Q: What surface of orotate phosphoribosyltransferase does this minibinder cover?

The target sequence is MESISLDLHSIGAVKLGNFVLSSGMRSPVYLDLRIVPSHPEVFRKIVSLSVQALKNLDFDIVCGIATGGLPLSSVIAYLMEKPLIYFRRSEKEHGTMKRIEGEVKKGANVIVVDDVATTGGSILEAVKALREQGAVVRKAFVVVDRGQGARKNLMAEDVELISITTLKKVLLELREAGAISGVEEVIKELE

The starting binder is MRVEELEKMSAEEIERVLEKMSAEEIKSLGYRAMKKRASSKNFQVFSAELDDGFYEVIFELKN

Folding the sequences together gives this model.
């Protein structure tokens, strides 16, 4: 299977640096796949790998996670000739409202698609909302699993996480290629 | 603090200021900096989508 690690690095979807998050925490690694659709060659490769990973799976509907998951899930659904729905948050004056947009028939087998998983929180929220509408959700798909607990958290809710790669694999492959250095401690902490 | 002050600061000075701020203060400063498109040779500010659907403000500090 062809690797996407160098592609992600070359377009800036994964970077090493000194990042300060709004939480005040520091990270030597930045990962954000939202720029991927702006790079058609990389996006086509990721779409192709995604369809290949999903082609033999049994599901009726693709549910994308807004916003980062919408470009990928839309193209996957189109190519595989599956209905598309999506999960988004909307805010009310006194709280966050979670919404499934689109038609979900009771008993439909839905796969949840996002670009990145960290803890799996957004995916789990979508799974809960879909199941409340009577859908069956057993699988989720992402391009990159950051290795921060998503697989375990989703498995606890009977959802298998499928990914093209993990952040750990990305960092290992970039180091082997000589594109980055100094990531040994970060790699050890990743799943 | 004012966004214009960030553009005059070293990466180390920005880091120390951010260490003393709450998450809400960091987010507010970052959004204001992004709206004004503030940056320098020492920093850049952008947002990333969080796993829970909210956006996180990120300061990249450049040594």

A: The binder's second strand pairs with the target's backbone at N18, V20 and S22, beside F19, L21 and Y30. Its first strand and the following loop reach toward the target's R34, T67, R89 and T118 to S122. Nothing here is measured in a lab: the structures are computed, and each effect is judged from how a prediction rates the interface.

Q: What does L to Y at position 18 do?

A: This helix leucine rests against the target's V20. The candidate ranks worse than the parent, the best design so far, and has no reliable pose. Tyrosine may be too bulky or polar beside the valine.

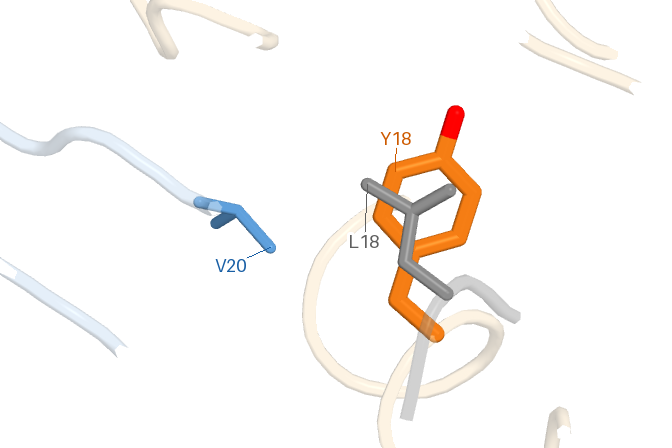
L to Y at position 18 near the target's V20, with old side chains gray, new ones orange and target residues blue. These views use one predicted model apiece and draw its polar contacts as dashes; the text follows the consensus of the predictions, so the two can differ.

Q: And I to S at position 26 with F to Q at position 46?

A: The isoleucine touches the target's S22, and the phenylalanine its F19 and Y30. Together the edits are predicted to weaken binding greatly. The pose becomes uncertain, perhaps from lost nonpolar contact at either site.

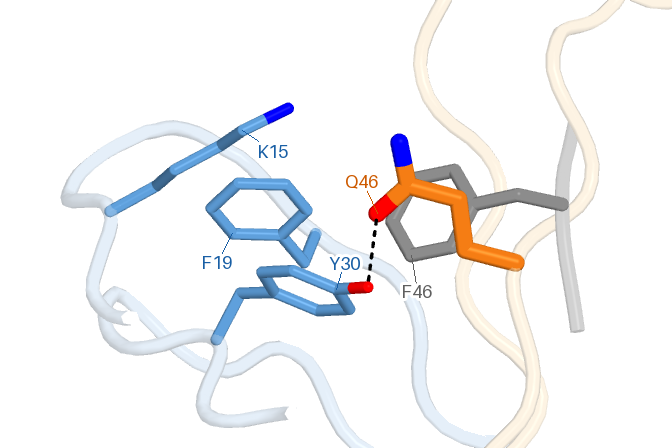
F to Q at position 46, with the target's K15, F19 and Y30.

Q: What about E to S at position 49 and D to F at position 51?

A: E49 hydrogen-bonds to the target's T67 and G68 backbone, and D51 to its T118, T119, G120 and S122. The candidate ranks about level with the parent. The serine only grazes the target's R34 and the phenylalanine its S122, so those hydrogen bonds seem dispensable here.

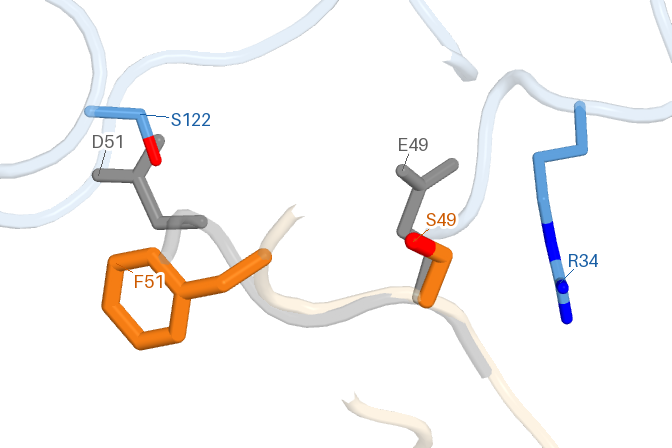
E to S at position 49 and D to F at position 51 near the target's R34 and S122, with the old binder laid onto the new pose.

Q: How does F to H at position 46 fare?

A: The phenylalanine lies against the target's F19 and Y30. Predicted binding is essentially unchanged. Histidine keeps the Y30 contact, and the binder's E60 gains a salt bridge to the target's K15. A smaller, more polar ring apparently suffices.

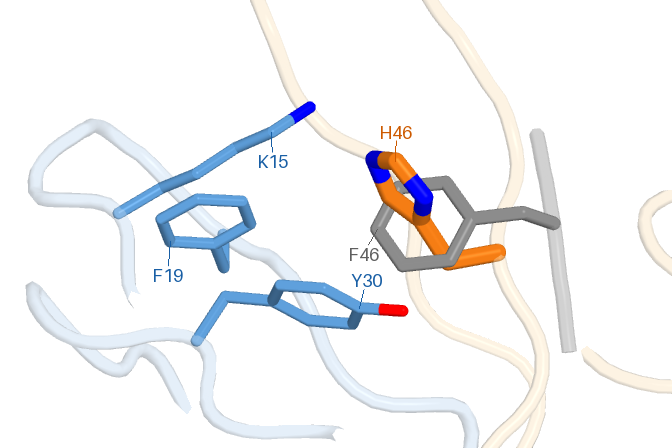
F to H at position 46, with the target's K15, F19 and Y30.

Q: What of E to Q at position 19 with E to H at position 49?

A: E19 forms a salt bridge with the target's R26, while E49 bonds to its T67 and G68 backbone. The pair scores about the same as the parent. The new residues merely brush the target's R26 and R34, respectively, suggesting that neither charge is essential.

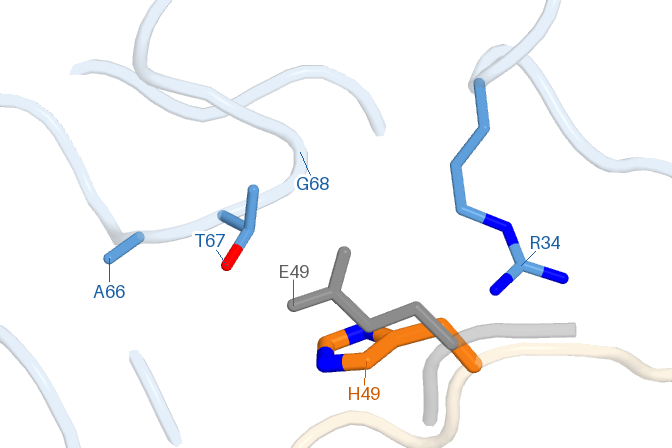
E to H at position 49, with the target's R34, A66, T67 and G68.

Q: And S to D at position 47 with D to N at position 52?

A: The backbone of S47 hydrogen-bonds to the target's R34, and that of D52 to its R89 and S122. The ranking hardly moves. D47 adds a salt bridge to R34 and a backbone bond to the target's Y30, while N52 keeps only the R89 bond. Gains and losses may cancel.

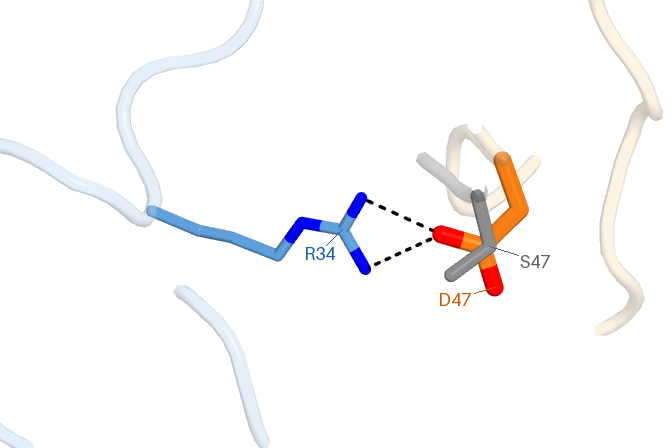
S to D at position 47, beside the target's R34.

Q: What happens with F to H at position 46 plus A to Q at position 48?

A: F46 contacts the target's F19 and Y30, while A48 scarcely reaches its Y30, D32 and R34. This candidate is expected to be a stronger binder and becomes the parent. Q48 hydrogen-bonds to the target's L31 backbone, and H46 behaves as before, though binder residues 49 and 52 each lose a hydrogen bond. Since histidine alone is neutral, the gain probably comes from glutamine reaching a backbone that alanine cannot.

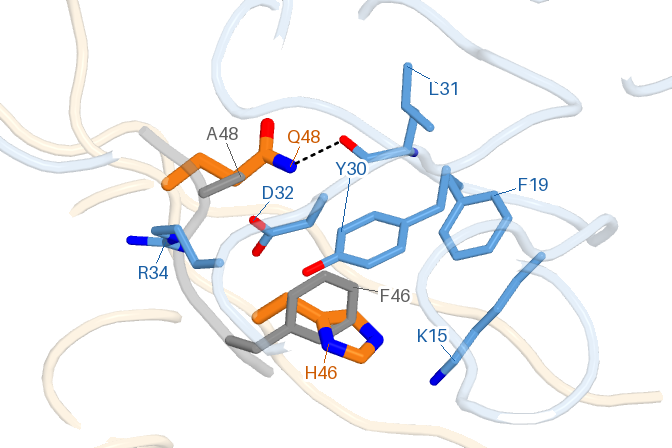
F to H at position 46 and A to Q at position 48, with the target's K15, F19, Y30, L31, D32 and R34.

Q: What about D to N at position 52 with F to M at position 54?

A: D52 now only skims the target's R89, and F54 has no consistent target contact. The candidate scores above the parent, so both edits carry forward. The contacts stay as they are and explain neither the gain nor which edit supplies it.

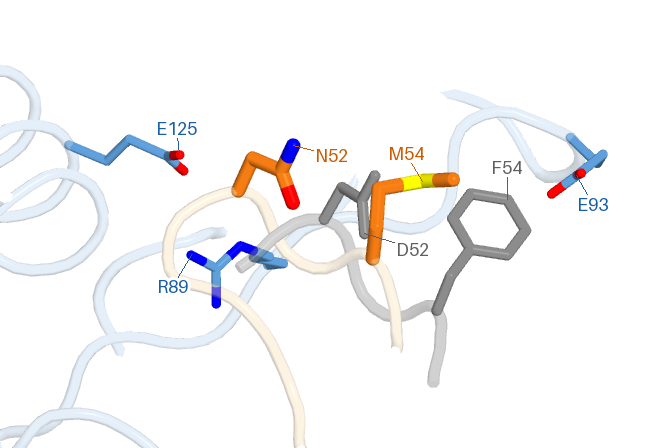
D to N at position 52 and F to M at position 54, with the target's R89, E93 and E125.

Q: And I to Y at position 26 with L to H at position 61?

A: I26 touches the target's S22. L61 pairs with the target's N18 backbone and lies against N18 and V20. The candidate ranks far worse, with no dependable placement. Tyrosine may crowd its site, or histidine may suit the valine poorly.

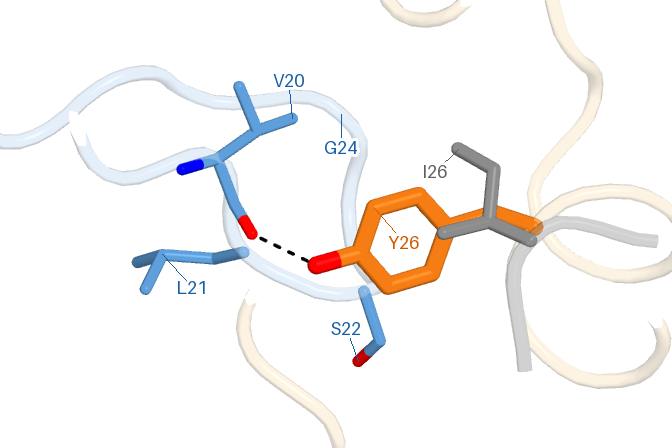
I to Y at position 26, with the target's V20, L21, S22 and G24.

Q: How about F to Y at position 59 with L to S at position 61?

A: F59 pairs with the target's V20 backbone, and L61 contacts its N18 and V20. A much weaker binder is expected, and the pose is unresolved. Both edits add polarity, which might unsettle the strand pairing, but neither is isolated.

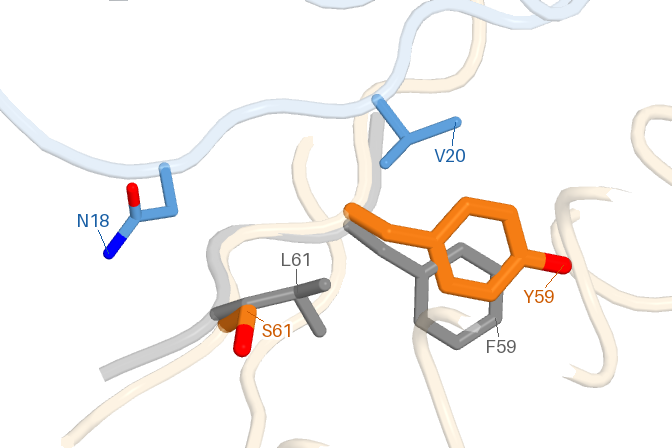
F to Y at position 59 and L to S at position 61, with the target's N18 and V20.

Q: What do L to M at position 50 and F to A at position 59 do?

A: L50 lightly touches the target's R89 and S122, and F59 pairs with its V20. This combination scores far below the parent and yields no trustworthy pose. Alanine can still make backbone bonds, so the ring may help hold the strand in place, though methionine could also be responsible.

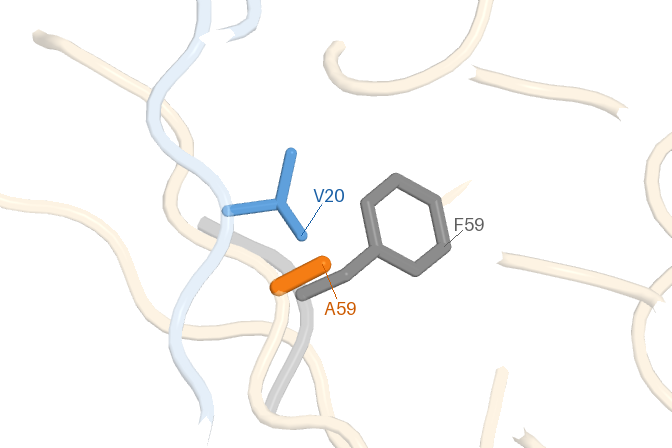
F to A at position 59, beside the target's V20.

Q: And A to E at position 23?

A: This helix alanine just reaches the target's S22 and S23. The candidate ranks alongside the parent, which stays. Glutamate contacts both serines more fully, and the binder's K27 and V57 gain contacts with S22, so extra contact evidently need not help.

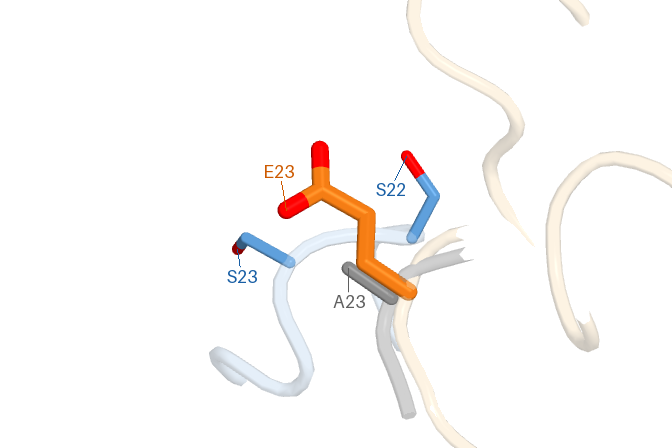
A to E at position 23, with the target's S22 and S23.

Q: What about E to L at position 60?

A: The glutamate forms a salt bridge with the target's K15 and leans on its F19. The edit is predicted to weaken binding sharply, leaving the pose in doubt. Leucine could cover the ring but cannot pair with lysine, so the charge probably matters.

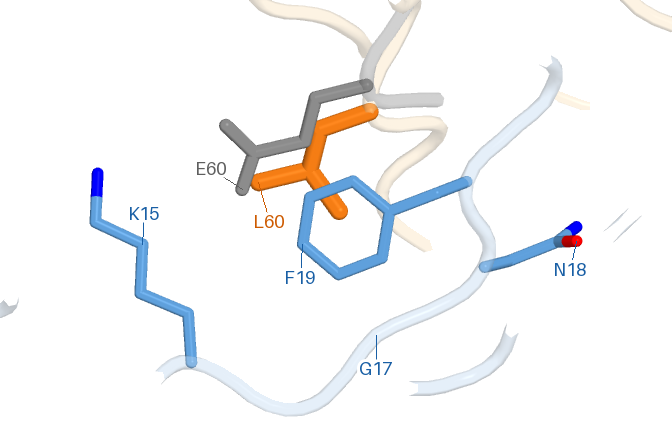
E to L at position 60, with the target's K15, G17, N18 and F19.

Q: And I to R at position 26?

A: The isoleucine sits against the target's S22. Arginine is predicted to strengthen binding greatly, and this candidate becomes the parent. It keeps that contact and hydrogen-bonds to the target's S22 and S23 backbone, where its long, donor-rich side chain likely suits exposed carbonyls. Elsewhere, the binder's E49 and L50 gain contacts with the target's R89, and E49 bonds to its T67 again, while D51 loses several hydrogen bonds.

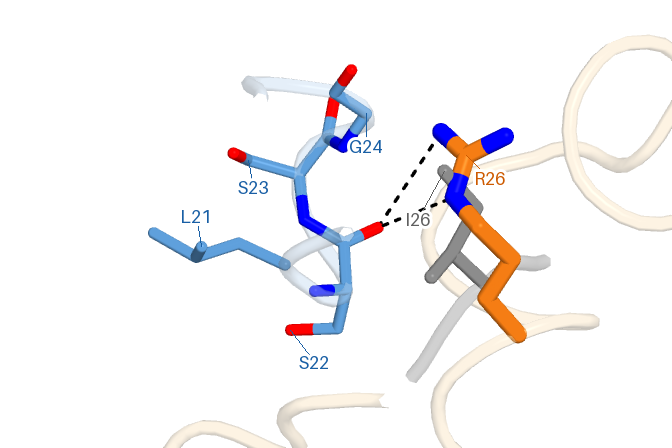
I to R at position 26, with the target's L21, S22, S23 and G24.

Q: What does E to R at position 60 do?

A: E60 still contacts the target's K15 and F19. The candidate ranks far worse, without a credible pose. Arginine may repel the lysine and, like leucine, removes the acidic partner.

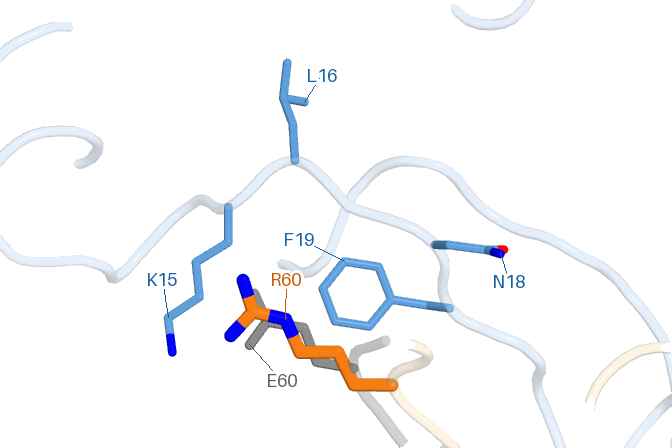
E to R at position 60, with the target's K15, L16, N18 and F19.

Q: And E to D at position 49 with G to L at position 53?

A: E49 now forms a salt bridge with the target's R34, bonds to its T67 backbone and touches its R89. G53 grazes the target's R89 and S90. The pair scores far below the parent, with no settled pose. Position 49 tolerates other residues in the starting design, so leucine may be straining a turn that needs glycine, but the shorter aspartate cannot be excluded.

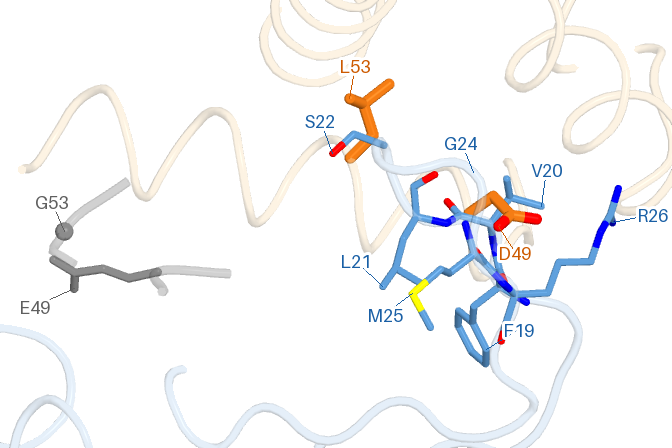
E to D at position 49 and G to L at position 53, with the variant laid onto the parent's pose and the target's F19 to S22 and G24 to R26 drawn.

Q: Which design ranks best overall?

A: It carries I to R at position 26, F to H at 46, A to Q at 48, D to N at 52 and F to M at 54. It ranks far better than the start, with a confidently predicted interface.

Its sequence is MRVEELEKMSAEEIERVLEKMSAEERKSLGYRAMKKRASSKNFQVHSQELDNGMYEVIFELKN

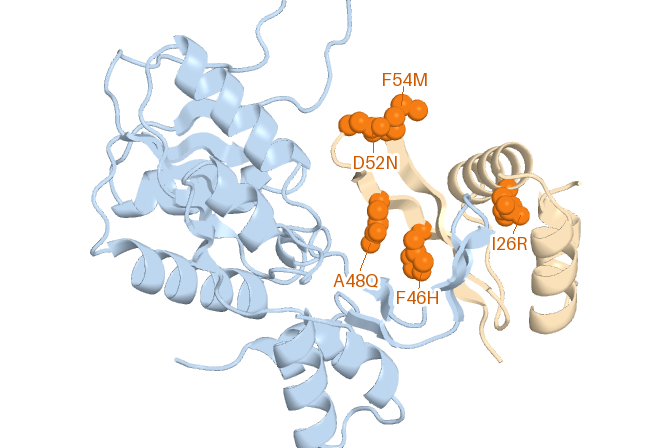
The whole final complex, with the target pale blue, the binder pale orange and side chains that differ from the start as orange spheres.

Q: What does this target want from a binder?

A: The predictions favor a strand at binder positions 57 to 61 paired with the target's S22, V20 and N18, with nonpolar side chains at 58, 59 and 61 and glutamate at 60 facing the target's K15. They also favor side chains that reach target backbone: arginine at 26 for S22 and S23, and glutamine at 48 for L31. Either phenylalanine or histidine at 46 suits the target's Y30, while the starting acids at 19, 49 and 51 look replaceable.

The predictions argue against tyrosine in place of the binder's L18, and against leucine or arginine at 60. Replacing the binder's F59, L61 or G53 also looks risky, though that evidence comes only from paired edits.